Target, a thioredoxin family protein from Metamycoplasmataceae: MFSLLKFKEAEEFIKNNPNNIIYLLFTTNWCGDCHMMMPICESVSYEYSNHDNISFIQVDAEEAGIFRKDSPYKVERVPTHVFIKNSKIRSIMYEYITKDIIINEIDQLRYEK

Starting binder, a nanobody of 118 residues: QVQLVETGGGLVQPGGSLKLSCAASGSTSSIGAIGWYRQAPGKQRELVATMFNGRGFISEDSVKGRFTISRDNAKNTVYLQMNSLKPEDTAVYYCNARARGFFLQEYWGQGTQVTVSS

A model of the two together, with the target as the first chain:
């Protein structure tokens, strides 16, 4: 299940949990596509609820001060979907994406050698 | 609909220890992250420690190695163990909880005073 973290908290979690796969979702309060994505993203999180090494984090991009700013997360639009493994960004996707795209990305990271 | 109650603050000498408790009640299943902030006189409130996804971490460098955060899930209670206390740790300590979901919703406790003085 997704949890809202401050940007500093999210960065500390990423650094301190290198063995975790992290689905990091950047949103804003005014973002309509974020509202449409919410049920889809939560549905994905429930499918992995028994995987303690997969974490689901939401950060408000404006509160973090990185919306359309130069950063490694490249939060150019919202929602921005960032997939992390070994404390490194592995992929970035934008706006509406399907449940299957999200599951495929998480599973590729889970089985990567 | 979440209430947070802090206990365990007080006056302690440098080098001493305190254990703060934050008991959560109400819609506690909606809590995604819970932790501690502190605010010293004349300073901005700062993040100290967070409990998220069963893992605790310290966010303030000056207290790493001295403070530990833990949780008792059965009691919906989060603890901040504070060891080797220094005068600069003097502050009001606030419990903070953030809800699960995609919209910011925060809950704050009333705060508990910690005073470290010779």
């Amino acid at each position: 299940m997704f949890s809202l973290l401050k940007f500093k908290e999210a960065e500390e979690f990423i650094k301190n949990n290198p063995n975790n796969i992290i689905y990091l979702l950047f949103t804003t309060n005014w973002c309509g596509d974020c509202h449409m994505m919410m049920p889809i993203c939560e549905s994905v999180s429930y499918e992995y609820s028994n995987h303690d090494n997969i974490s689901f984090i939401q950060v408000d991009a404006e509160e973090a001060g990185i919306f359309r700013k130069d950063s490694p997360y490249k939060v150019e639009r919202v929602p921005t979907h960032v997939f992390i493994k070994n404390s490194k960004i592995r992929s970035i996707m934008y706006e509406y994406i399907t449940k299957d795209i999200i599951i495929n990305e998480i599973d590729q990271l889970r089985y990567e050698k | 609909q979440v209430q947070l109650v802090e206990t365990g603050g007080g006056l302690v000498q440098p080098g001493g220890s305190l254990k703060l408790s934050c008991a959560a009640s109400g819609s506690t299943s909606s809590i995604g992250a819970i932790g501690w902030y502190r605010q010293a006189p004349g300073k901005q409130r700062e993040l100290v420690a967070t409990m998220f996804n069963g893992r605790g971490f310290i966010s303030e460098d000056s207290v790493k190695g001295r403070f530990t955060i833990s949780r008792d899930n059965a009691k919906n209670t989060v603890y901040l163990q504070m060891n080797s206390l220094k005068p600069e740790d003097t502050a009001v300590y606030y419990c903070n909880a953030r809800a699960r979901g995609f919209f910011l919703q925060e809950y704050w406790g009333q705060g508990t005073q910690v005073t470290v003085s010779s």

The site centers on the target's N-terminal segment, M1 to K6, and the following helix, which presents E9, E12 and F13. The binder's CDR2 lies against this helix and a nearby strand, while CDR3 runs along the N-terminal segment toward the target's M38 and E42. Residues are numbered sequentially along each chain, not by an antibody scheme. All structures are computed, and each change in binding is a prediction model's assessment of the interface, not a measurement.

The first variant combines F57Y in CDR2 with R98I and R100L in CDR3. The binder's F57 rests on the target's E12 and F13, R98 forms a salt bridge with the target's E9, and R100 lies against the target's M1. The combination is predicted to destabilize the complex greatly, and the starting design remains the running best. No reliable pose emerges. Losing the salt bridge may contribute, but the three effects cannot be separated here.

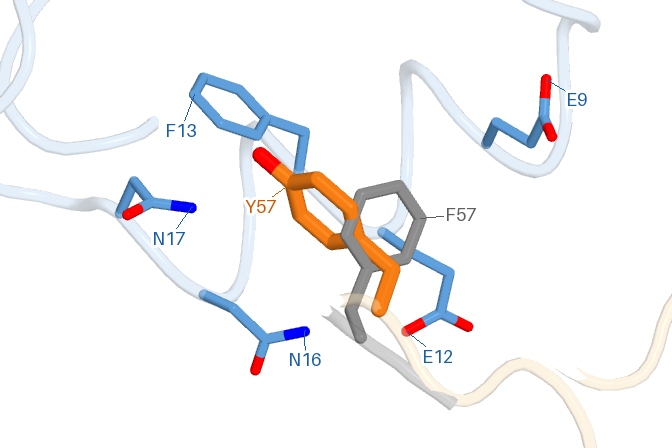
F57Y near the target's E12 and F13, with the designs superimposed, the old side chain gray, the new one orange and target residues blue. In every panel, a dashed line is a polar contact in that particular model; the discussion ignores those that don't recur across predictions.

F102R replaces a CDR3 ring that contacts the target's F2, L25, M38, C41, E42 and Q58, at a position whose backbone also hydrogen-bonds to Q58. The variant is inferior by the score and is dropped. Its placement is uncertain, but a charged group probably suits these largely nonpolar surroundings poorly, even with E42 nearby.

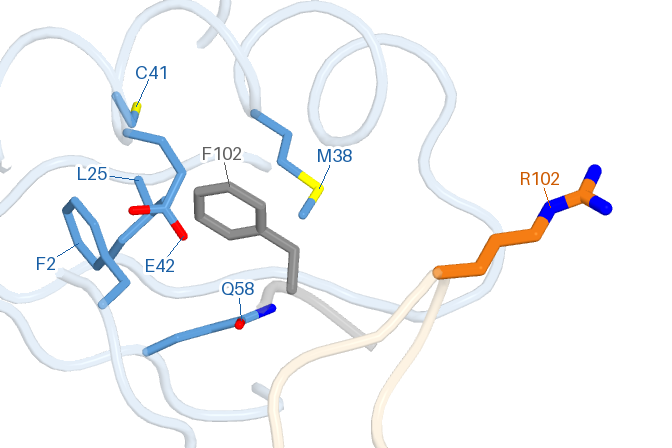
F102R superimposed among the target's F2, L25, M38, C41, E42 and Q58.

F57Y on its own adds a hydroxyl to the ring lying on the target's E12 and F13. This is predicted to destabilize the complex and is not kept. With no dependable pose, one can only suggest that the hydroxyl is crowded or lacks a partner. The loss is smaller than for the triple variant, so R98I, R100L or both apparently added to that penalty.

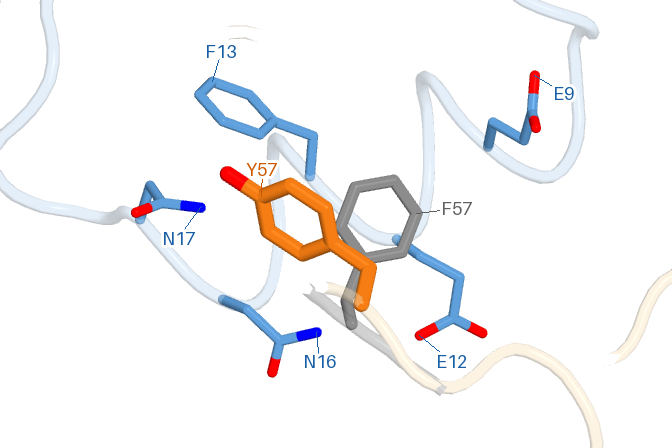
F57Y superimposed beside the target's E12, F13 and N17.

Also in CDR2, R55A shortens an arginine that hydrogen-bonds to the target's N17. By the score, the result is inferior to the starting design, which stands. The model cannot place this variant with assurance. Alanine has neither the reach nor the side-chain hydrogen-bond donors of arginine, which may explain the loss.

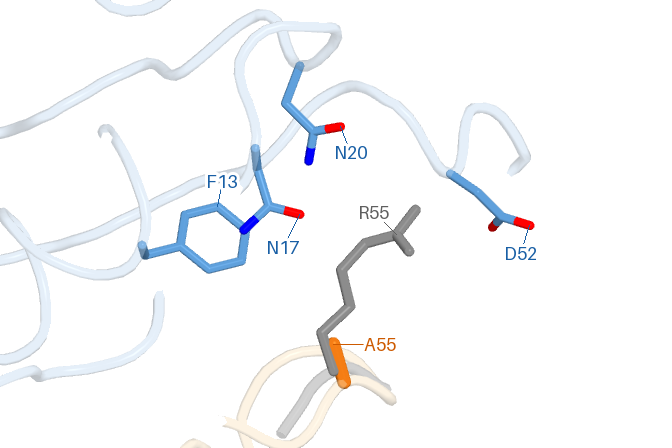
R55A with the target's F13, N17, N20 and D52.

R98Q exchanges the CDR3 partner of the target's E9 for a neutral, polar residue. The mutation is predicted to destabilize the complex and is set aside. No clear binding arrangement results. Glutamine can still donate hydrogen bonds but cannot form a salt bridge, so the charge, and perhaps the length, of arginine seems to matter.

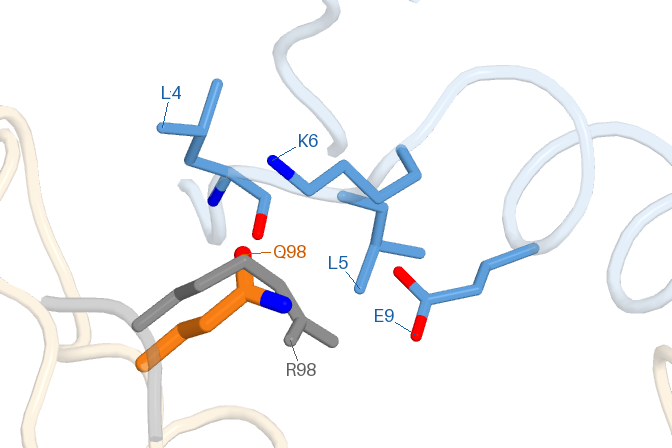
R98Q near the target's L4, K6 and E9.

L104M puts an unbranched side chain in place of a CDR3 leucine that rests on the target's L4. It is predicted to stabilize the complex, and this variant becomes the running best. The methionine keeps the L4 contact and also reaches the target's D60. Its length and flexibility probably let it cover more surface while staying nonpolar.

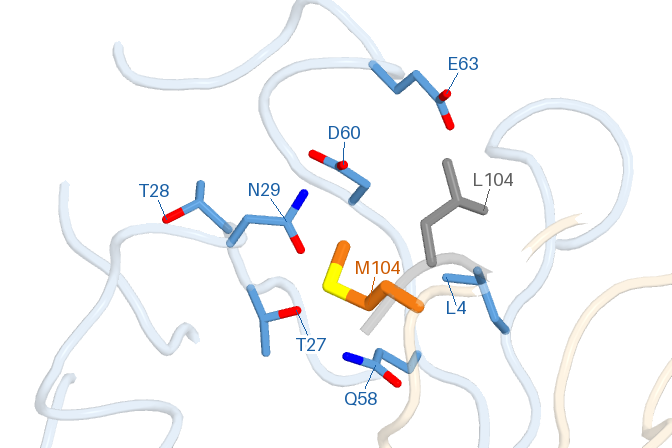
L104M with the target's L4 and D60.

R98W, made with M104 in place, introduces a bulky ring. In the running best, the arginine lies along the target's L4 and K6 as well as pairing with E9. The variant is far inferior by the score and is discarded. Its pose is unresolved. Like glutamine, tryptophan gives up the charge pair, and its rigid bulk may account for the heavier penalty.

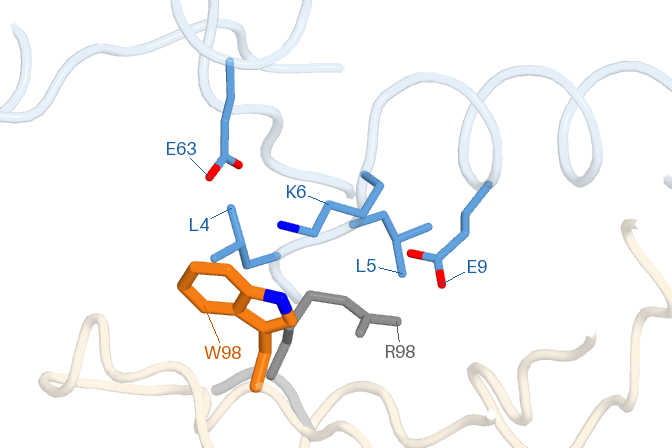
R98W superimposed beside the target's L4, K6 and E9.

F102L substitutes a smaller hydrophobic residue for the ring set among the target's F2, L25, M38, C41, E42 and Q58. The model predicts that it destabilizes the complex, so the running best is unchanged. Leucine still meets F2, M38, E42 and Q58 but no longer reaches L25 or C41, and the binder's T50 stops packing against the target's E9. Leucine appears to occupy the same hollow while filling it less completely.

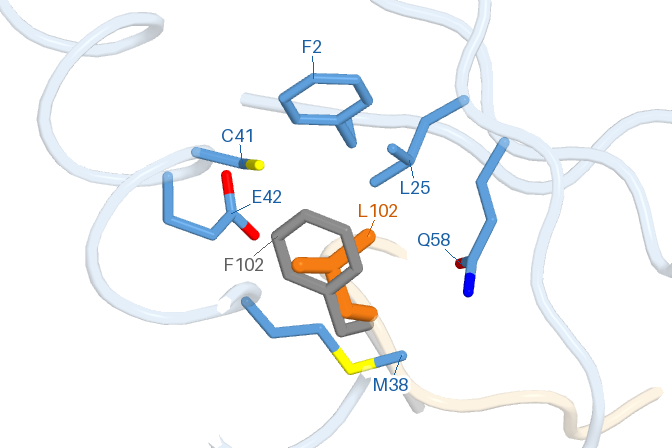
F102L among the target's F2, L25, M38, C41, E42 and Q58.

F57R places a positive charge on the CDR2 position that, in the running best, leans on the target's F13. A large destabilization is predicted, and the mutation is not retained. There is no trustworthy pose to inspect. Together with the tyrosine result, this suggests that the spot favors a nonpolar side chain, despite the acidic E12 close by on the target.

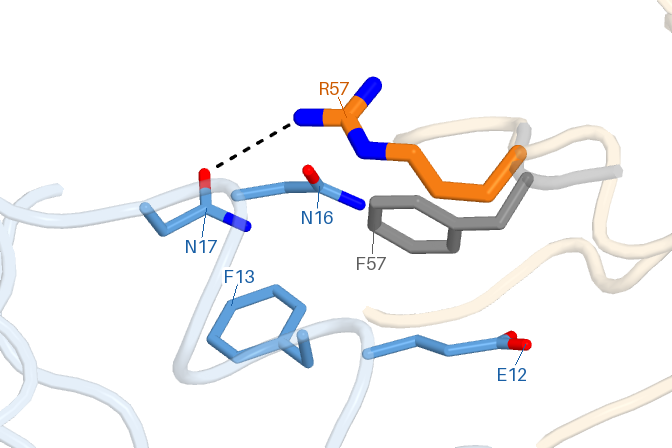
R57 and the F57 it replaces beside the target's E12, F13, N16 and N17.

S59H enlarges a CDR2 residue whose backbone hydrogen-bonds to the target's K8. The variant is inferior by the score and goes no further. Histidine lies against the target's E9 and E12, and the binder's R98 gains a hydrogen bond to the backbone of the target's L4. However, the K8 bond disappears, as does one between the binder's N53 and the target's S55. The larger side chain may nudge CDR2 out of position.

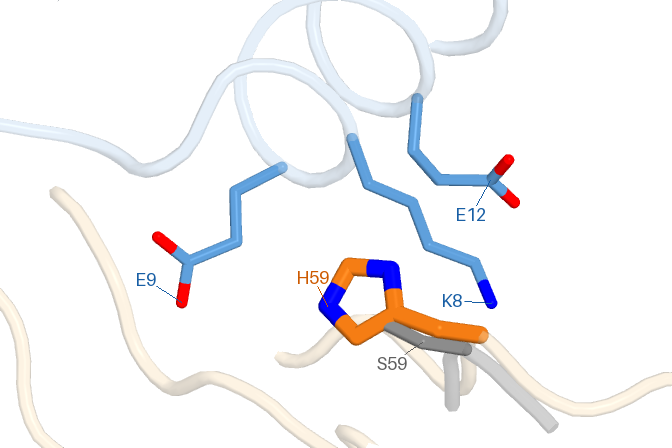
S59H with the target's K8, E9 and E12.

F102P removes the aromatic ring from among the target's F2, L25, M38, C41, E42 and Q58 and constrains the CDR3 backbone. This mutation is predicted to stabilize the complex and joins L104M in the running best.

Proline touches only the target's H35 and M38, but contacts change elsewhere. The binder's G32 gains a backbone hydrogen bond to the target's S3, R98 bonds to the backbone of the target's L4, and R100 settles against the target's F2. Hydrogen bonds from the binder's N53 to the target's S55 and from the binder's G101 to the target's F2 are lost. Whereas leucine underfilled the old hollow, proline seems to reseat the loop, improving its hold on the N-terminal segment.

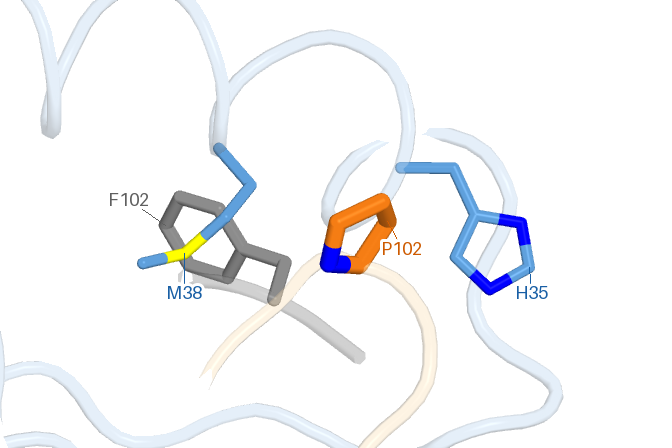
F102P beside the target's H35 and M38, with the designs superimposed.

F103T changes the neighboring CDR3 residue, which now rests on the target's H35, to a small polar one. It is inferior by the score, and F103 stays. Threonine makes no consistent contact with the target, and the binder's R100 loses both its packing on the target's E42 and its hydrogen bond to Y46. The ring may therefore brace the loop as well as supply a contact.

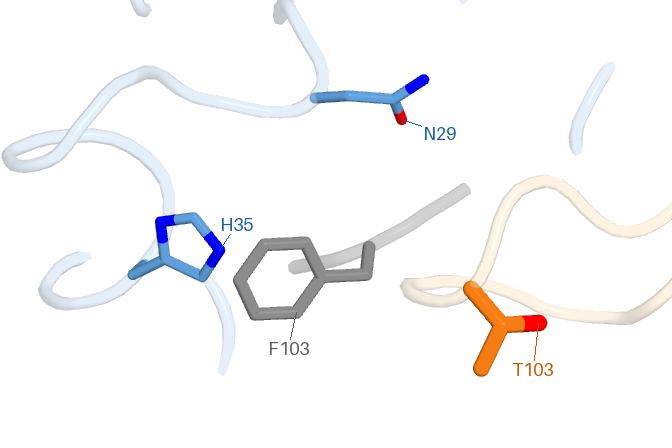
F103T near the target's N29 and H35.

The next variant carries S29R, F52R and F103G, one mutation in each CDR. The binder's S29 only grazes the target's M1, F52 nestles against the target's S3, L5, F13 and I57, and F103 lies on the target's H35. Together they are predicted to destabilize the complex severely, and none is kept. The model finds no convincing pose. Burying a charge at position 52 and removing the ring at 103 are both plausible causes, but neither is isolated.

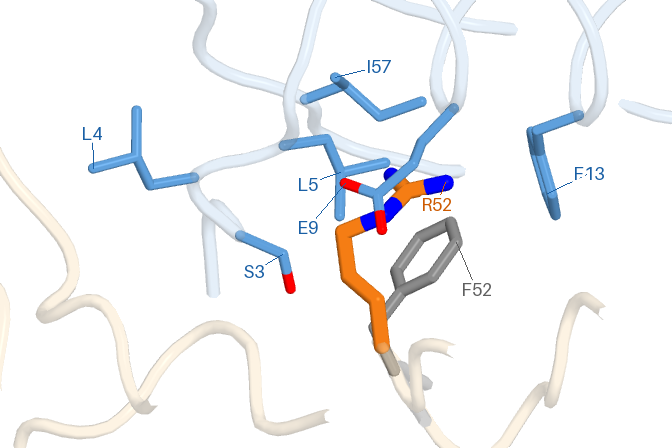
F52R superimposed among the target's S3, L5, F13 and I57.

S29G and A33T in CDR1 are then combined with P102K in CDR3. The binder's S29 brushes the target's M1, A33 makes marginal contact with the target's L4 and L5, and P102 sits on the target's H35 and M38. The score rates this variant far inferior, leaving the running best in place. Its orientation remains uncertain. Lysine at 102 recalls the earlier arginine, although the CDR1 mutations could equally be responsible.

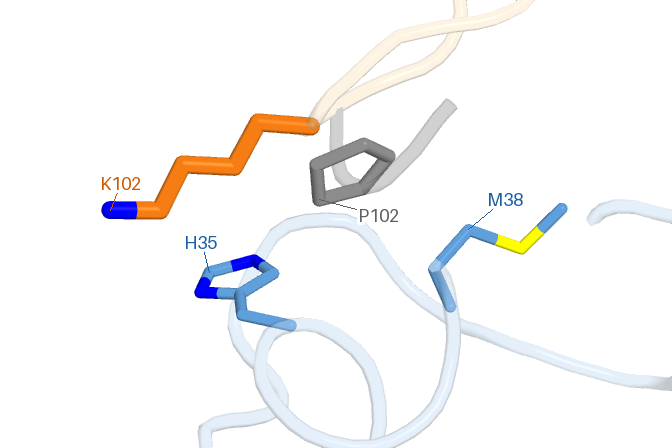
P102K superimposed near the target's H35 and M38.

R98P, G101S and P102A all fall within CDR3. R98 pairs with the target's E9, lies along L4 and K6, and bonds to the L4 backbone. The backbone of G101 hydrogen-bonds to the target's Q58, and P102 meets the target's H35 and M38. The set is predicted to destabilize the complex greatly and is abandoned. No firm pose is available, but the variant removes the salt bridge and changes backbone flexibility at each position, and any of these changes could be costly.

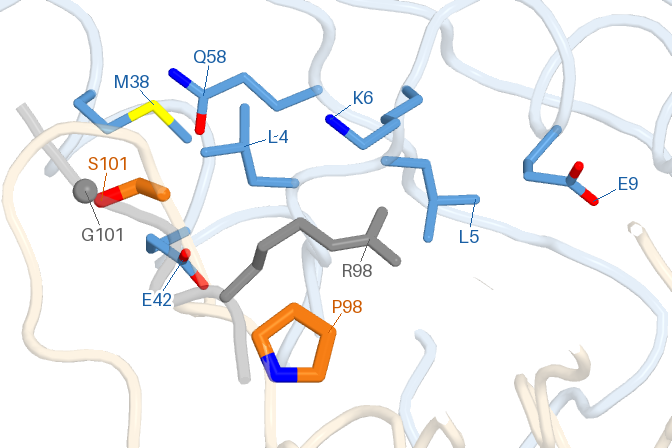
R98P and G101S with the target's L4, K6, E9 and Q58.

G32T adds a branched side chain to the CDR1 glycine whose backbone hydrogen-bonds to the target's S3. The variant is far inferior by the score, so the running best keeps its glycine. The model does not settle on a pose. Threonine may lack room against the target's N-terminal segment as the binder currently sits.

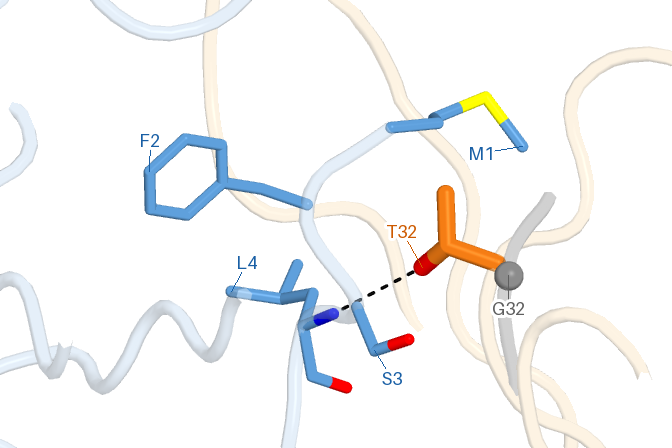
G32T beside the target's M1, F2, S3 and L4.

Another variant combines G32T with F52L and P102F. In the running best, G32 bonds through its backbone to the target's S3, F52 contacts the target's S3, L5, F13 and I57, and P102 rests on the target's H35 and M38. The combination is predicted to stabilize the complex and becomes the running best.

The binder shifts on the target. T32 keeps the S3 bond and packs against the target's M1, F2 and S3, while L52 retains the partners of the ring it replaces. The restored F102 lies on the target's T27, N29, C34, H35 and M38, largely a different patch from its original one. The binder's R55 gains hydrogen bonds to the target's N20 and the backbone of Y48 and S49. Meanwhile, the binder's L47 and T50 lose contact with the target's E9, and F57 leaves the target's F13.

Since G32T alone was strongly unfavorable, its effect evidently depends on the accompanying mutations. The smaller L52 may permit a shift that makes room for threonine, but no single mutation can be credited.

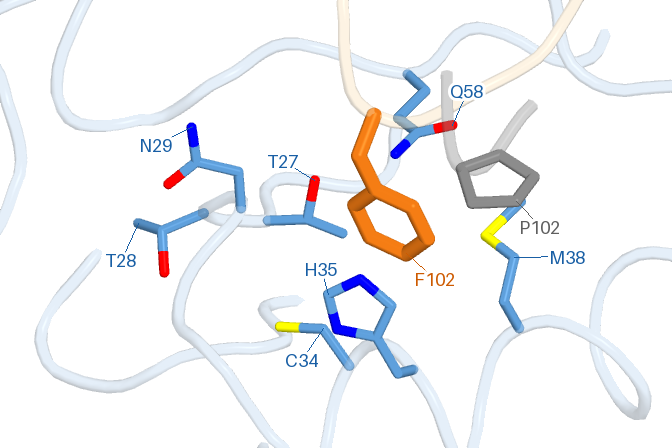
P102F with the target's T27, N29, C34, H35 and M38, with the designs superimposed.

This variant is the best overall, far superior to the start by the score, and its interface is predicted with confidence. Its net mutations are G32T, F52L and L104M.

Final sequence: QVQLVETGGGLVQPGGSLKLSCAASGSTSSITAIGWYRQAPGKQRELVATMLNGRGFISEDSVKGRFTISRDNAKNTVYLQMNSLKPEDTAVYYCNARARGFFMQEYWGQGTQVTVSS

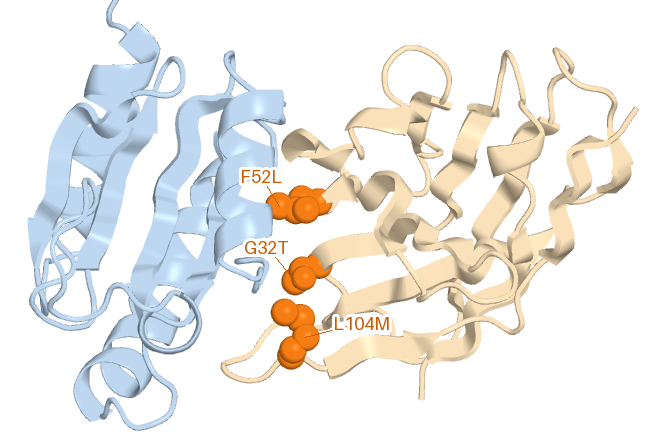
The final complex, with the target pale blue, the binder pale orange and side chains that differ from the start shown as orange spheres.

For this target, the predictions favor a binder that follows the N-terminal segment closely and pairs a positive charge with E9. Arginine at binder position 98 supplies that charge, and every variant replacing it fares worse. Flexible, nonpolar methionine at 104 covers the target's L4 and L5, and a hydrophobic residue at 52 fits against the target's L5, F13 and I57. Arginine at 55 offers hydrogen bonds to the target's backbone around Y48 to I54. Phenylalanine is preferred to tyrosine or arginine at 57, and to threonine at 103.

Other preferences depend on the pose. Position 102 favors a nonpolar ring near the target's M38, either proline or phenylalanine according to context, and threonine at 32 is favored only alongside L52 and F102. The predictions argue against positive charges on the nonpolar contacts at 57 and 102, leucine at 102 in the original pose, alanine at 55, histidine at 59, and loss of the salt bridge to the target's E9.